Mutants of a helical minibinder against a Bacteroidota FMN reductase-like protein

A phenylalanine on a surface helix sat at the center of the site, flanked by polar and charged side chains. It belonged to the target, an NADPH-dependent FMN reductase-like domain-containing protein from Bacteroidota.

Target sequence: MKKGVIILGSSNSNGTTKSIANFISTRTNFPIIDLKTKKIGEFDYEFKNRDDDFLPLIRHIVEEYQIVVFATPVYWYAMSGTMKIFFDRLSDCLKTEKETGRKLRGMEMAVVCCGCDQELKDGFYMPFKETAKYLGMRYMADMYCVEESGLPTIHEDEVESFLASIKDGHSVLS

Starting minibinder, 79 residues: MSERERDLALREEIKRQMRILNRILLHLSDARSDVREDADVRKKPEVLKALNAAIEVVMKSLDELSAELARVRARIRQQ

A model of the two together, with the target as the first chain:
């Protein structure tokens, strides 16, 4: 059984993105780390936030897990601001924390996102895919869930394909 | 009713049941998360035990339906 973790980057702890993260966590037994509970400051070239929660978190991730599932709402056609700060802080792993950064190589990434539109705009996954490529991670799967009445719409075929990719390691690139 | 027609109908019934069970699991997963996050839930161990038991039943049913769906789809492809 592959060990994975869900990184939840939503500003609303009771929102649709948390619900799909809970569902995936139940189906996979992957724990959820909610970025809202972490003190993670913006990246800066002087590393003023190096003693915040980012470094302990990223070290824990690379030591304990093989796959990282990012769960984010779609805000203005992109990942949430909370998720973006986390992604910007990956720069620490290329500079002052290179040993942790090397441990990302060979790990896997997947993405789940929720939005109100019936269709996700092209390019939403590009930042995730390009980041995975740059860090030497495998991009395994992504899934978009439409929010209806505060809950994610679940399509059986998409969910099972997504879950198979993140549990079995068979890549399903969208 | 032909074999193909029966298998197509069976496929749709399995998907319908999975859709219902997935909705149930969504709510159970949210409920379990709410209980875990609150330090003051009365009878918290008993409530979590009941939620976990319900989740396990739903998960087992989804696994069985998924396997049956795969078999029905394979038959349809061969018809």
């Amino acid at each position: 059984m592959k060990k994975g973790v869900i990184i939840l980057g939503s500003s609303n702890s009771n929102g649709t993105t948390k619900s799909i993260a809970n569902f995936i966590s139940t189906r996979t037994n992957f724990p959820i780390i909610d970025l809202k509970t972490k003190k993670i400051g913006e990246f800066d070239y002087e590393f003023k936030n190096r003693d915040d929660d980012f470094l302990p978190l990223i070290r824990h991730i690379v030591e304990e897990y093989q796959i990282v599932v990012f769960a984010t709402p779609v805000y203005w056609y992109a990942m949430s601001g909370t998720m973006k700060i986390f992604f910007d802080r990956l720069s620490d792993c290329l500079k002052t924390e290179k040993e942790t950064g090397r441990k990302l190589r060979g790990m896997e990434m997947a993405v789940v996102c929720c939005g109100c539109d019936q269709e996700l705009k092209d390019g939403f996954y590009m930042p995730f895919k390009e980041t995975a490529k740059y860090l030497g991670m495998r991009y395994m799967a992504d899934m978009y869930c439409v929010e209806e009445s505060g809950l994610p719409t679940i399509h059986e075929d998409e969910v099972e394909s997504f879950l198979a990719s993140i549990k079995d390691g068979h890549s399903v690139l969208s | 009713m032909s074999e193909r027609e029966r298998d197509l109908a069976l496929r749709e019934e399995i998907k319908r049941q999975m859709r219902i069970l997935n909705r149930i699991l969504l709510h159970l997963s949210d409920a379990r998360s709410d209980v875990r996050e609150d330090a003051d839930v009365r009878k918290k161990p008993e409530v979590l035990k009941a939620l976990n038991a319900a989740i396990e039943v739903v998960m087992k049913s989804l696994d069985e339906l998924s396997a049956e769906l795969a078999r029905v789809r394979a038959r349809i492809r061969q018809q």

All structures and effects described here were predicted by a model, and none was tested in an experiment. Each mutant was made from the best design so far, called the template, and compared with it. Mutations always refer to the binder.

S29→W replaced a serine on the binder's first helix that lay against target N22 and hydrogen-bonded to target T26. Swapped into the template, it was predicted to impair binding severely. No reliable complex emerged, probably because an indole ring could not fit so close to the target helix.

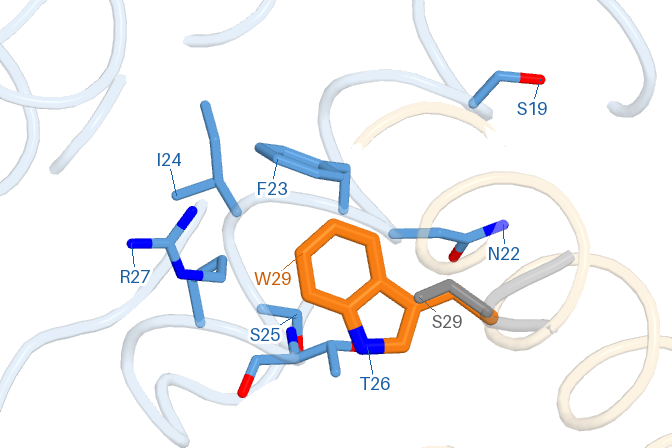
S29→W overlaid on the template's pose near target N22, F23 and T26, with the old side chain gray, the new one orange and target residues blue. Dashes in these pictures mark polar contacts in a single prediction; the text follows the consensus of the predictions, so the two can differ.

In K15→S + R19→V + L26→G, the lysine had grazed target E156 and D157, the arginine had formed a salt bridge with E156, and the leucine had nestled among target S19, F23, P152 and I154. The direction of predicted binding was steeply downward. The binder could not be placed with confidence. Losing a charge pair and a hydrophobic anchor, and putting glycine in a helix, could all have contributed.

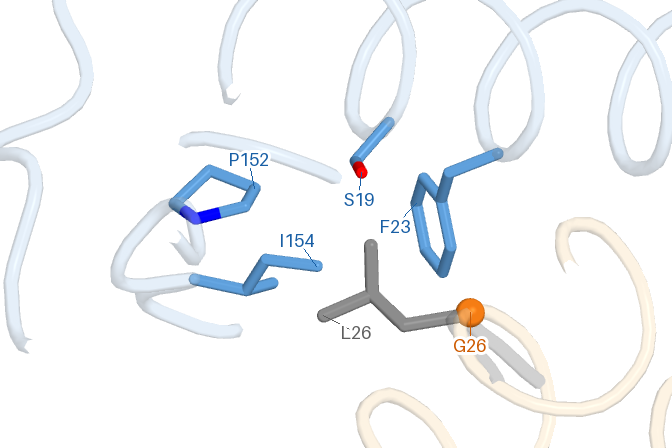
L26→G overlaid on the template's pose, with target S19, F23, P152 and I154.

L26→F + S29→Q + R32→H changed that same leucine, along with the serine and arginine that hydrogen-bonded to target T26. The computed verdict was greatly reduced binding. There was no dependable pose to inspect, although larger side chains at 26 and 29 may have crowded the interface.

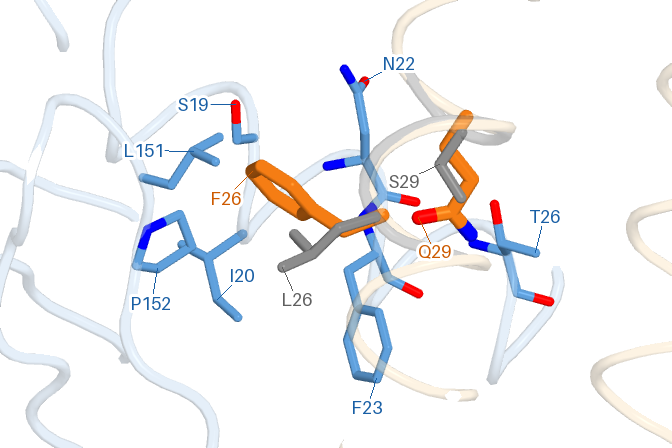
L26→F and S29→Q overlaid on the template's pose, beside target N22, F23, T26 and P152.

S29→Q + D30→N + R32→H altered both of those partners of target T26, plus an aspartate hydrogen-bonded to target S19 and N22. Placed in the template, the set sharply weakened modelled binding. No convincing complex formed. The mutations at 29 and 32, shared with the previous mutant, were plausible causes, but neither was isolated.

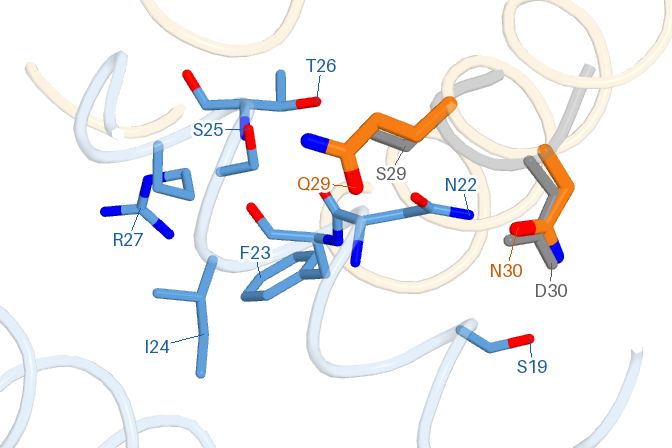
S29→Q and D30→N overlaid on the template's pose, near target S19, N22 and T26.

K15→R exchanged the lysine that only brushed target E156 and D157. Predicted binding moved upward, and this mutant became the template. The arginine rested against E156 and formed salt bridges with both acids, while binder L26 gained contact with target L151. The longer reach and broad guanidinium group of arginine probably suited the neighboring carboxylates.

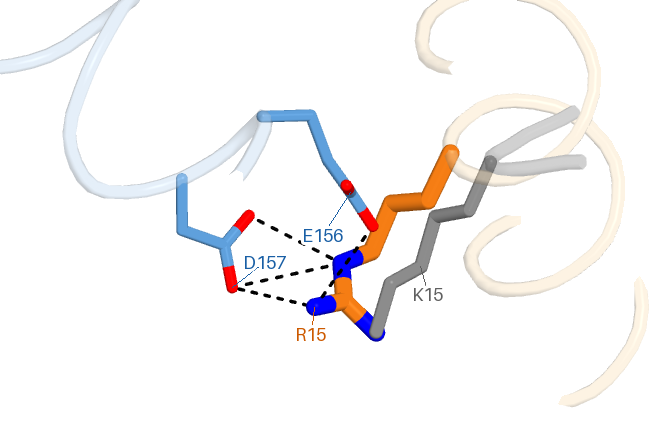
K15→R with target E156 and D157.

D30→L + I55→T + S66→R replaced the aspartate bonded to target S19 and N22, and two second-helix residues that skimmed target T26 and E160, respectively. The verdict was essentially unchanged predicted binding, so the template stayed. Binder L30 lost the hydrogen bonds and T55 remained marginal. Binder R66 paired with target E160 but also approached the positive target R27. Gains and losses may have cancelled.

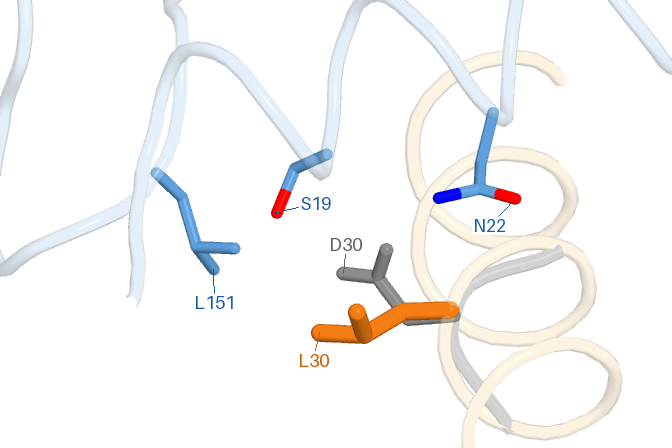
D30→L with target S19, N22 and L151.

R15→K + L25→F + L26→F changed the arginine bridging target E156 and D157 and both leucines against target F23, of which L25 also met target T26 and R27. In the template, these mutations were expected to damage binding badly. The model settled on no trustworthy pose. Reverting position 15 presumably gave up its gain, and the new rings may have overfilled the space around F23.

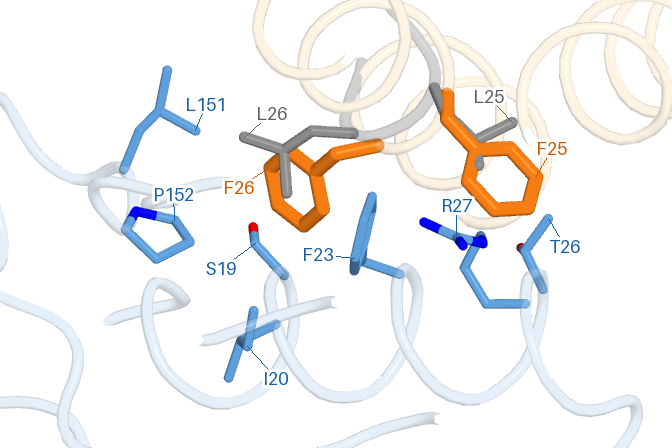
L25→F and L26→F overlaid on the template's pose, around target F23, T26, R27 and P152.

In L26→I + S33→A + M59→K, the leucine had contacted target S19, F23, L151, P152 and I154, the serine had lightly touched target K18 and N22, and the methionine had leaned on target T26 and R27. The computed direction of binding was upward, and all three mutations joined the template. Binder I26 kept F23, P152 and I154, while A33 stayed peripheral. Binder K59 preserved the methionine's packing and added hydrogen bonds to target N29 and the T26 backbone. Binder S66 also gained a hydrogen bond to target E160. These polar contacts may have helped, though no single mutation could be credited.

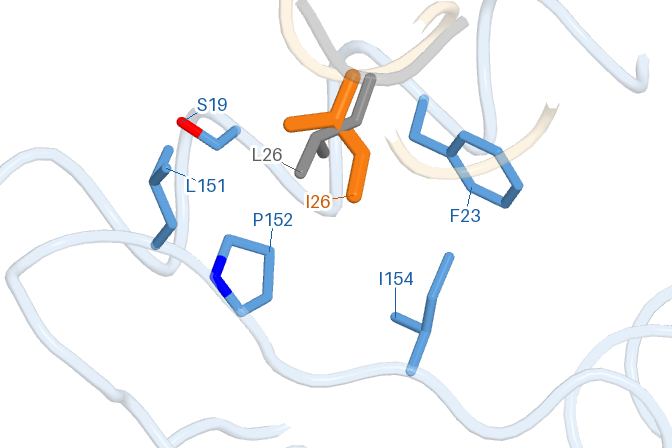
L26→I among target S19, F23, L151, P152 and I154.

H27→I + A33→Y + E37→D altered residues at the fringe of target L151 and N22, respectively, and a glutamate salt-bridged to target K18. The predicted verdict was reduced binding, and the template was kept. Binder Y33 lay against K18 and N22, but I27 and D37 made no lasting contact. Aspartate was probably too short to hold the salt bridge, a loss the tyrosine may not have repaid.

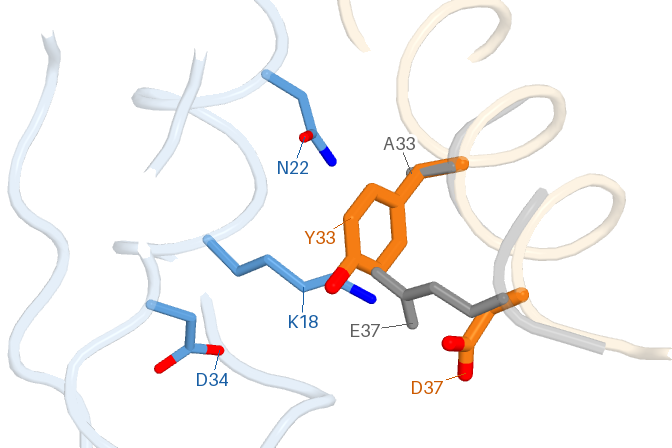
A33→Y and E37→D with target K18, N22 and D34.

D30→N + K59→D changed the aspartate bonded to target S19 and N22 and the lysine contacting target T26, R27 and N29. Introduced into the template, the pair boosted modelled binding and was carried forward. Binder N30 kept the hydrogen bonds without the charge, and D59 traded the lysine's contacts for a salt bridge with R27. An acid plausibly suited that arginine better, though the two mutations were not separated.

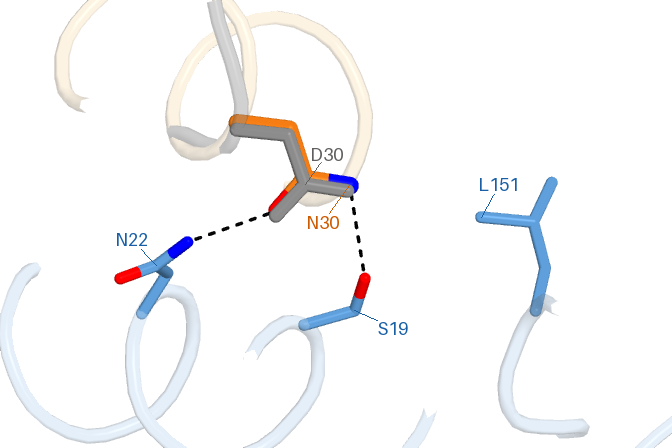
D30→N with target S19, N22 and L151.

S66→T added a methyl group to the serine hydrogen-bonded to target E160. Predicted binding moved in neither direction appreciably, leaving the template as it was. Threonine touched E160 without the hydrogen bond, which suggested that the bond was worth little or that packing replaced it.

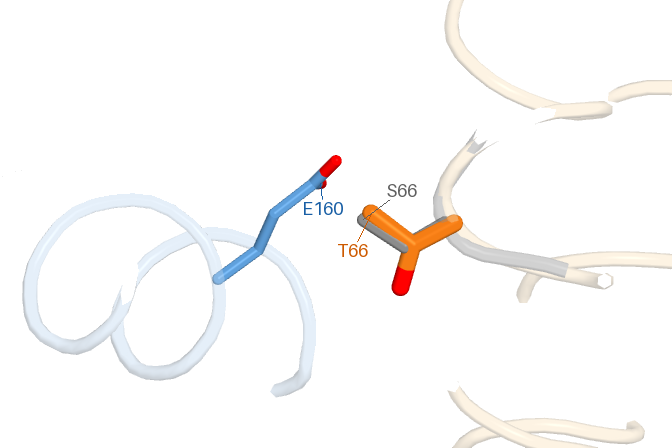
S66→T beside target E160.

R15→K + N30→Y + R77→E replaced the arginine paired with target E156 and D157, the asparagine bonded to target S19 and N22, and an arginine with no consistent target contact. The computed verdict was much weaker binding. Binder K15 kept a salt bridge only to D157, Y30 pressed against target G15, K18 and S19 without the hydrogen bonds, and E77 remained unengaged. Lost polar contacts and added bulk at 30 were likely contributors.

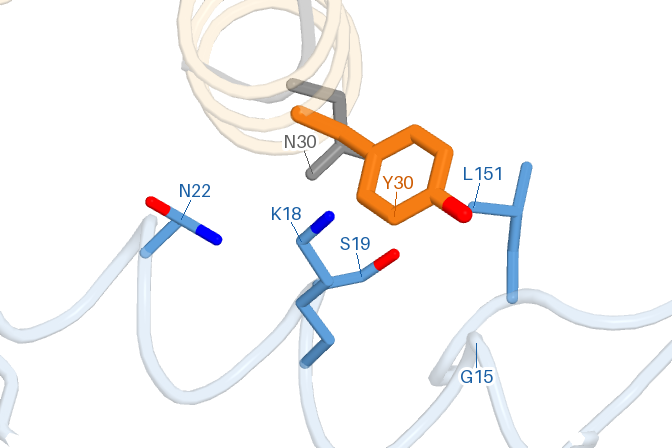
N30→Y with target G15, K18, S19 and N22.

S29→Y revisited the serine lying against target N22 and bonded to target T26. Swapped into the template, it was predicted to impair binding heavily. As with tryptophan, no credible complex resulted, pointing to a position too tight for an aromatic ring, a need for the serine's hydrogen bond, or both.

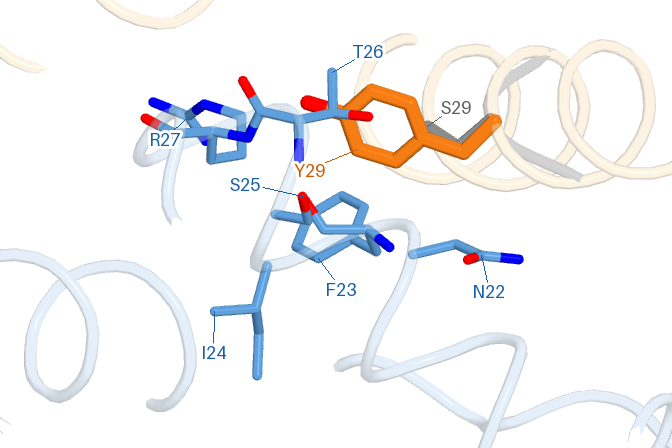
S29→Y overlaid on the template's pose, near target N22, F23 and T26.

R15→Y + S29→Y changed the same serine together with the arginine that bridged target E156 and D157. The direction of expected binding was sharply downward. The binder's placement was again uncertain. Because S29→Y alone had done similar harm, the effect of tyrosine at 15 could not be read.

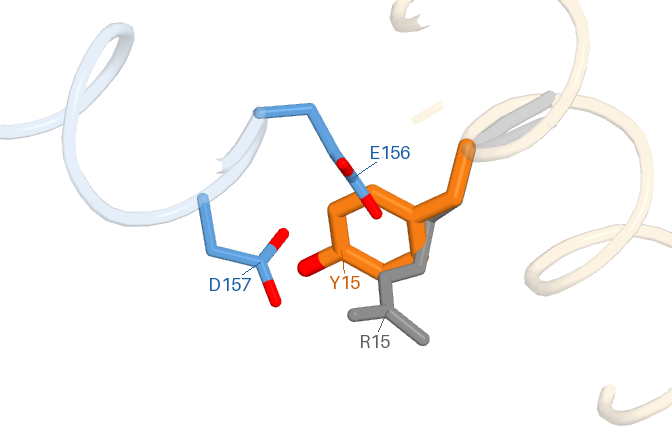
R15→Y overlaid on the template's pose, with target E156 and D157.

S66→L put a hydrophobic side chain in place of the serine bonded to target E160. The verdict was about the same predicted binding, and the template was retained. Leucine rested against E160 as threonine had, suggesting a tolerant position.

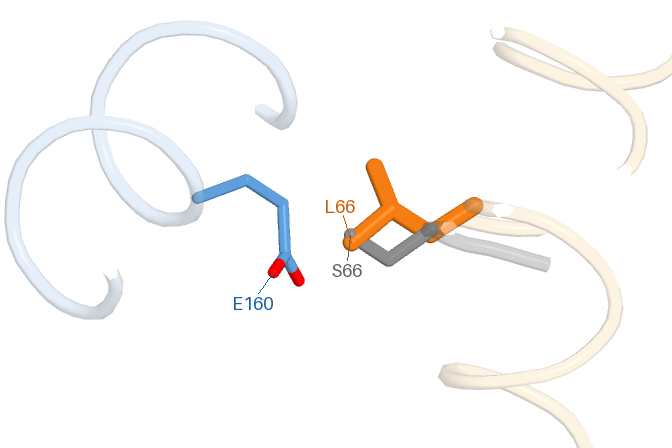
S66→L beside target E160.

The best design overall carried K15→R + L26→I + D30→N + S33→A + M59→D relative to the start, and its predicted binding was far better.

Final sequence: MSERERDLALREEIRRQMRILNRILIHLSNARADVREDADVRKKPEVLKALNAAIEVVDKSLDELSAELARVRARIRQQ

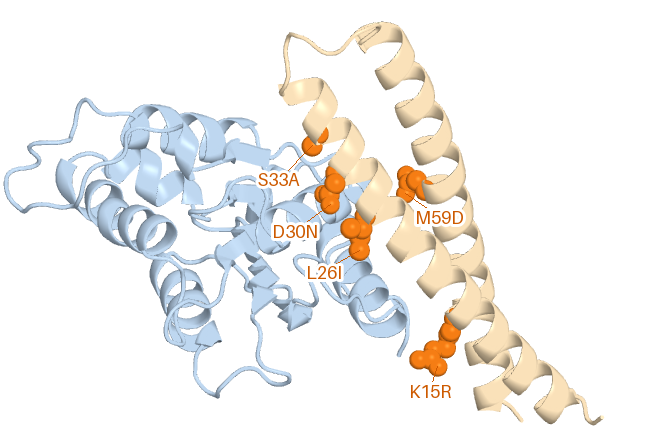
The final complex, with the target pale blue, the binder pale orange and side chains that differ from the start as orange spheres.

Taken together, the predictions favored a binder helix that covered target F23 with moderately sized side chains: N22, L25 and I26, with N22 and I26 also reaching target I154. Beside them, they favored a small serine at 29, which joined R32 in hydrogen-bonding to target T26. Every mutant that enlarged position 29, or put phenylalanine or glycine at 26, fared far worse, although only the aromatics at 29 were tried alone. Asparagine at 30 suited target S19 and N22, while leucine there was tolerated in one combination and tyrosine accompanied a large drop.

Around that center, the predictions favored complementary charges with enough reach. Binder arginines at 15, 19 and 73 faced the acidic patch of target E156 and D157, with arginine preferred to lysine at 15. Binder D59 and D63 paired with target R27, against which binder L62 also packed, and E37 reached target K18 where aspartate did not. Binder position 66, opposite target E160, accepted serine, threonine or leucine about equally.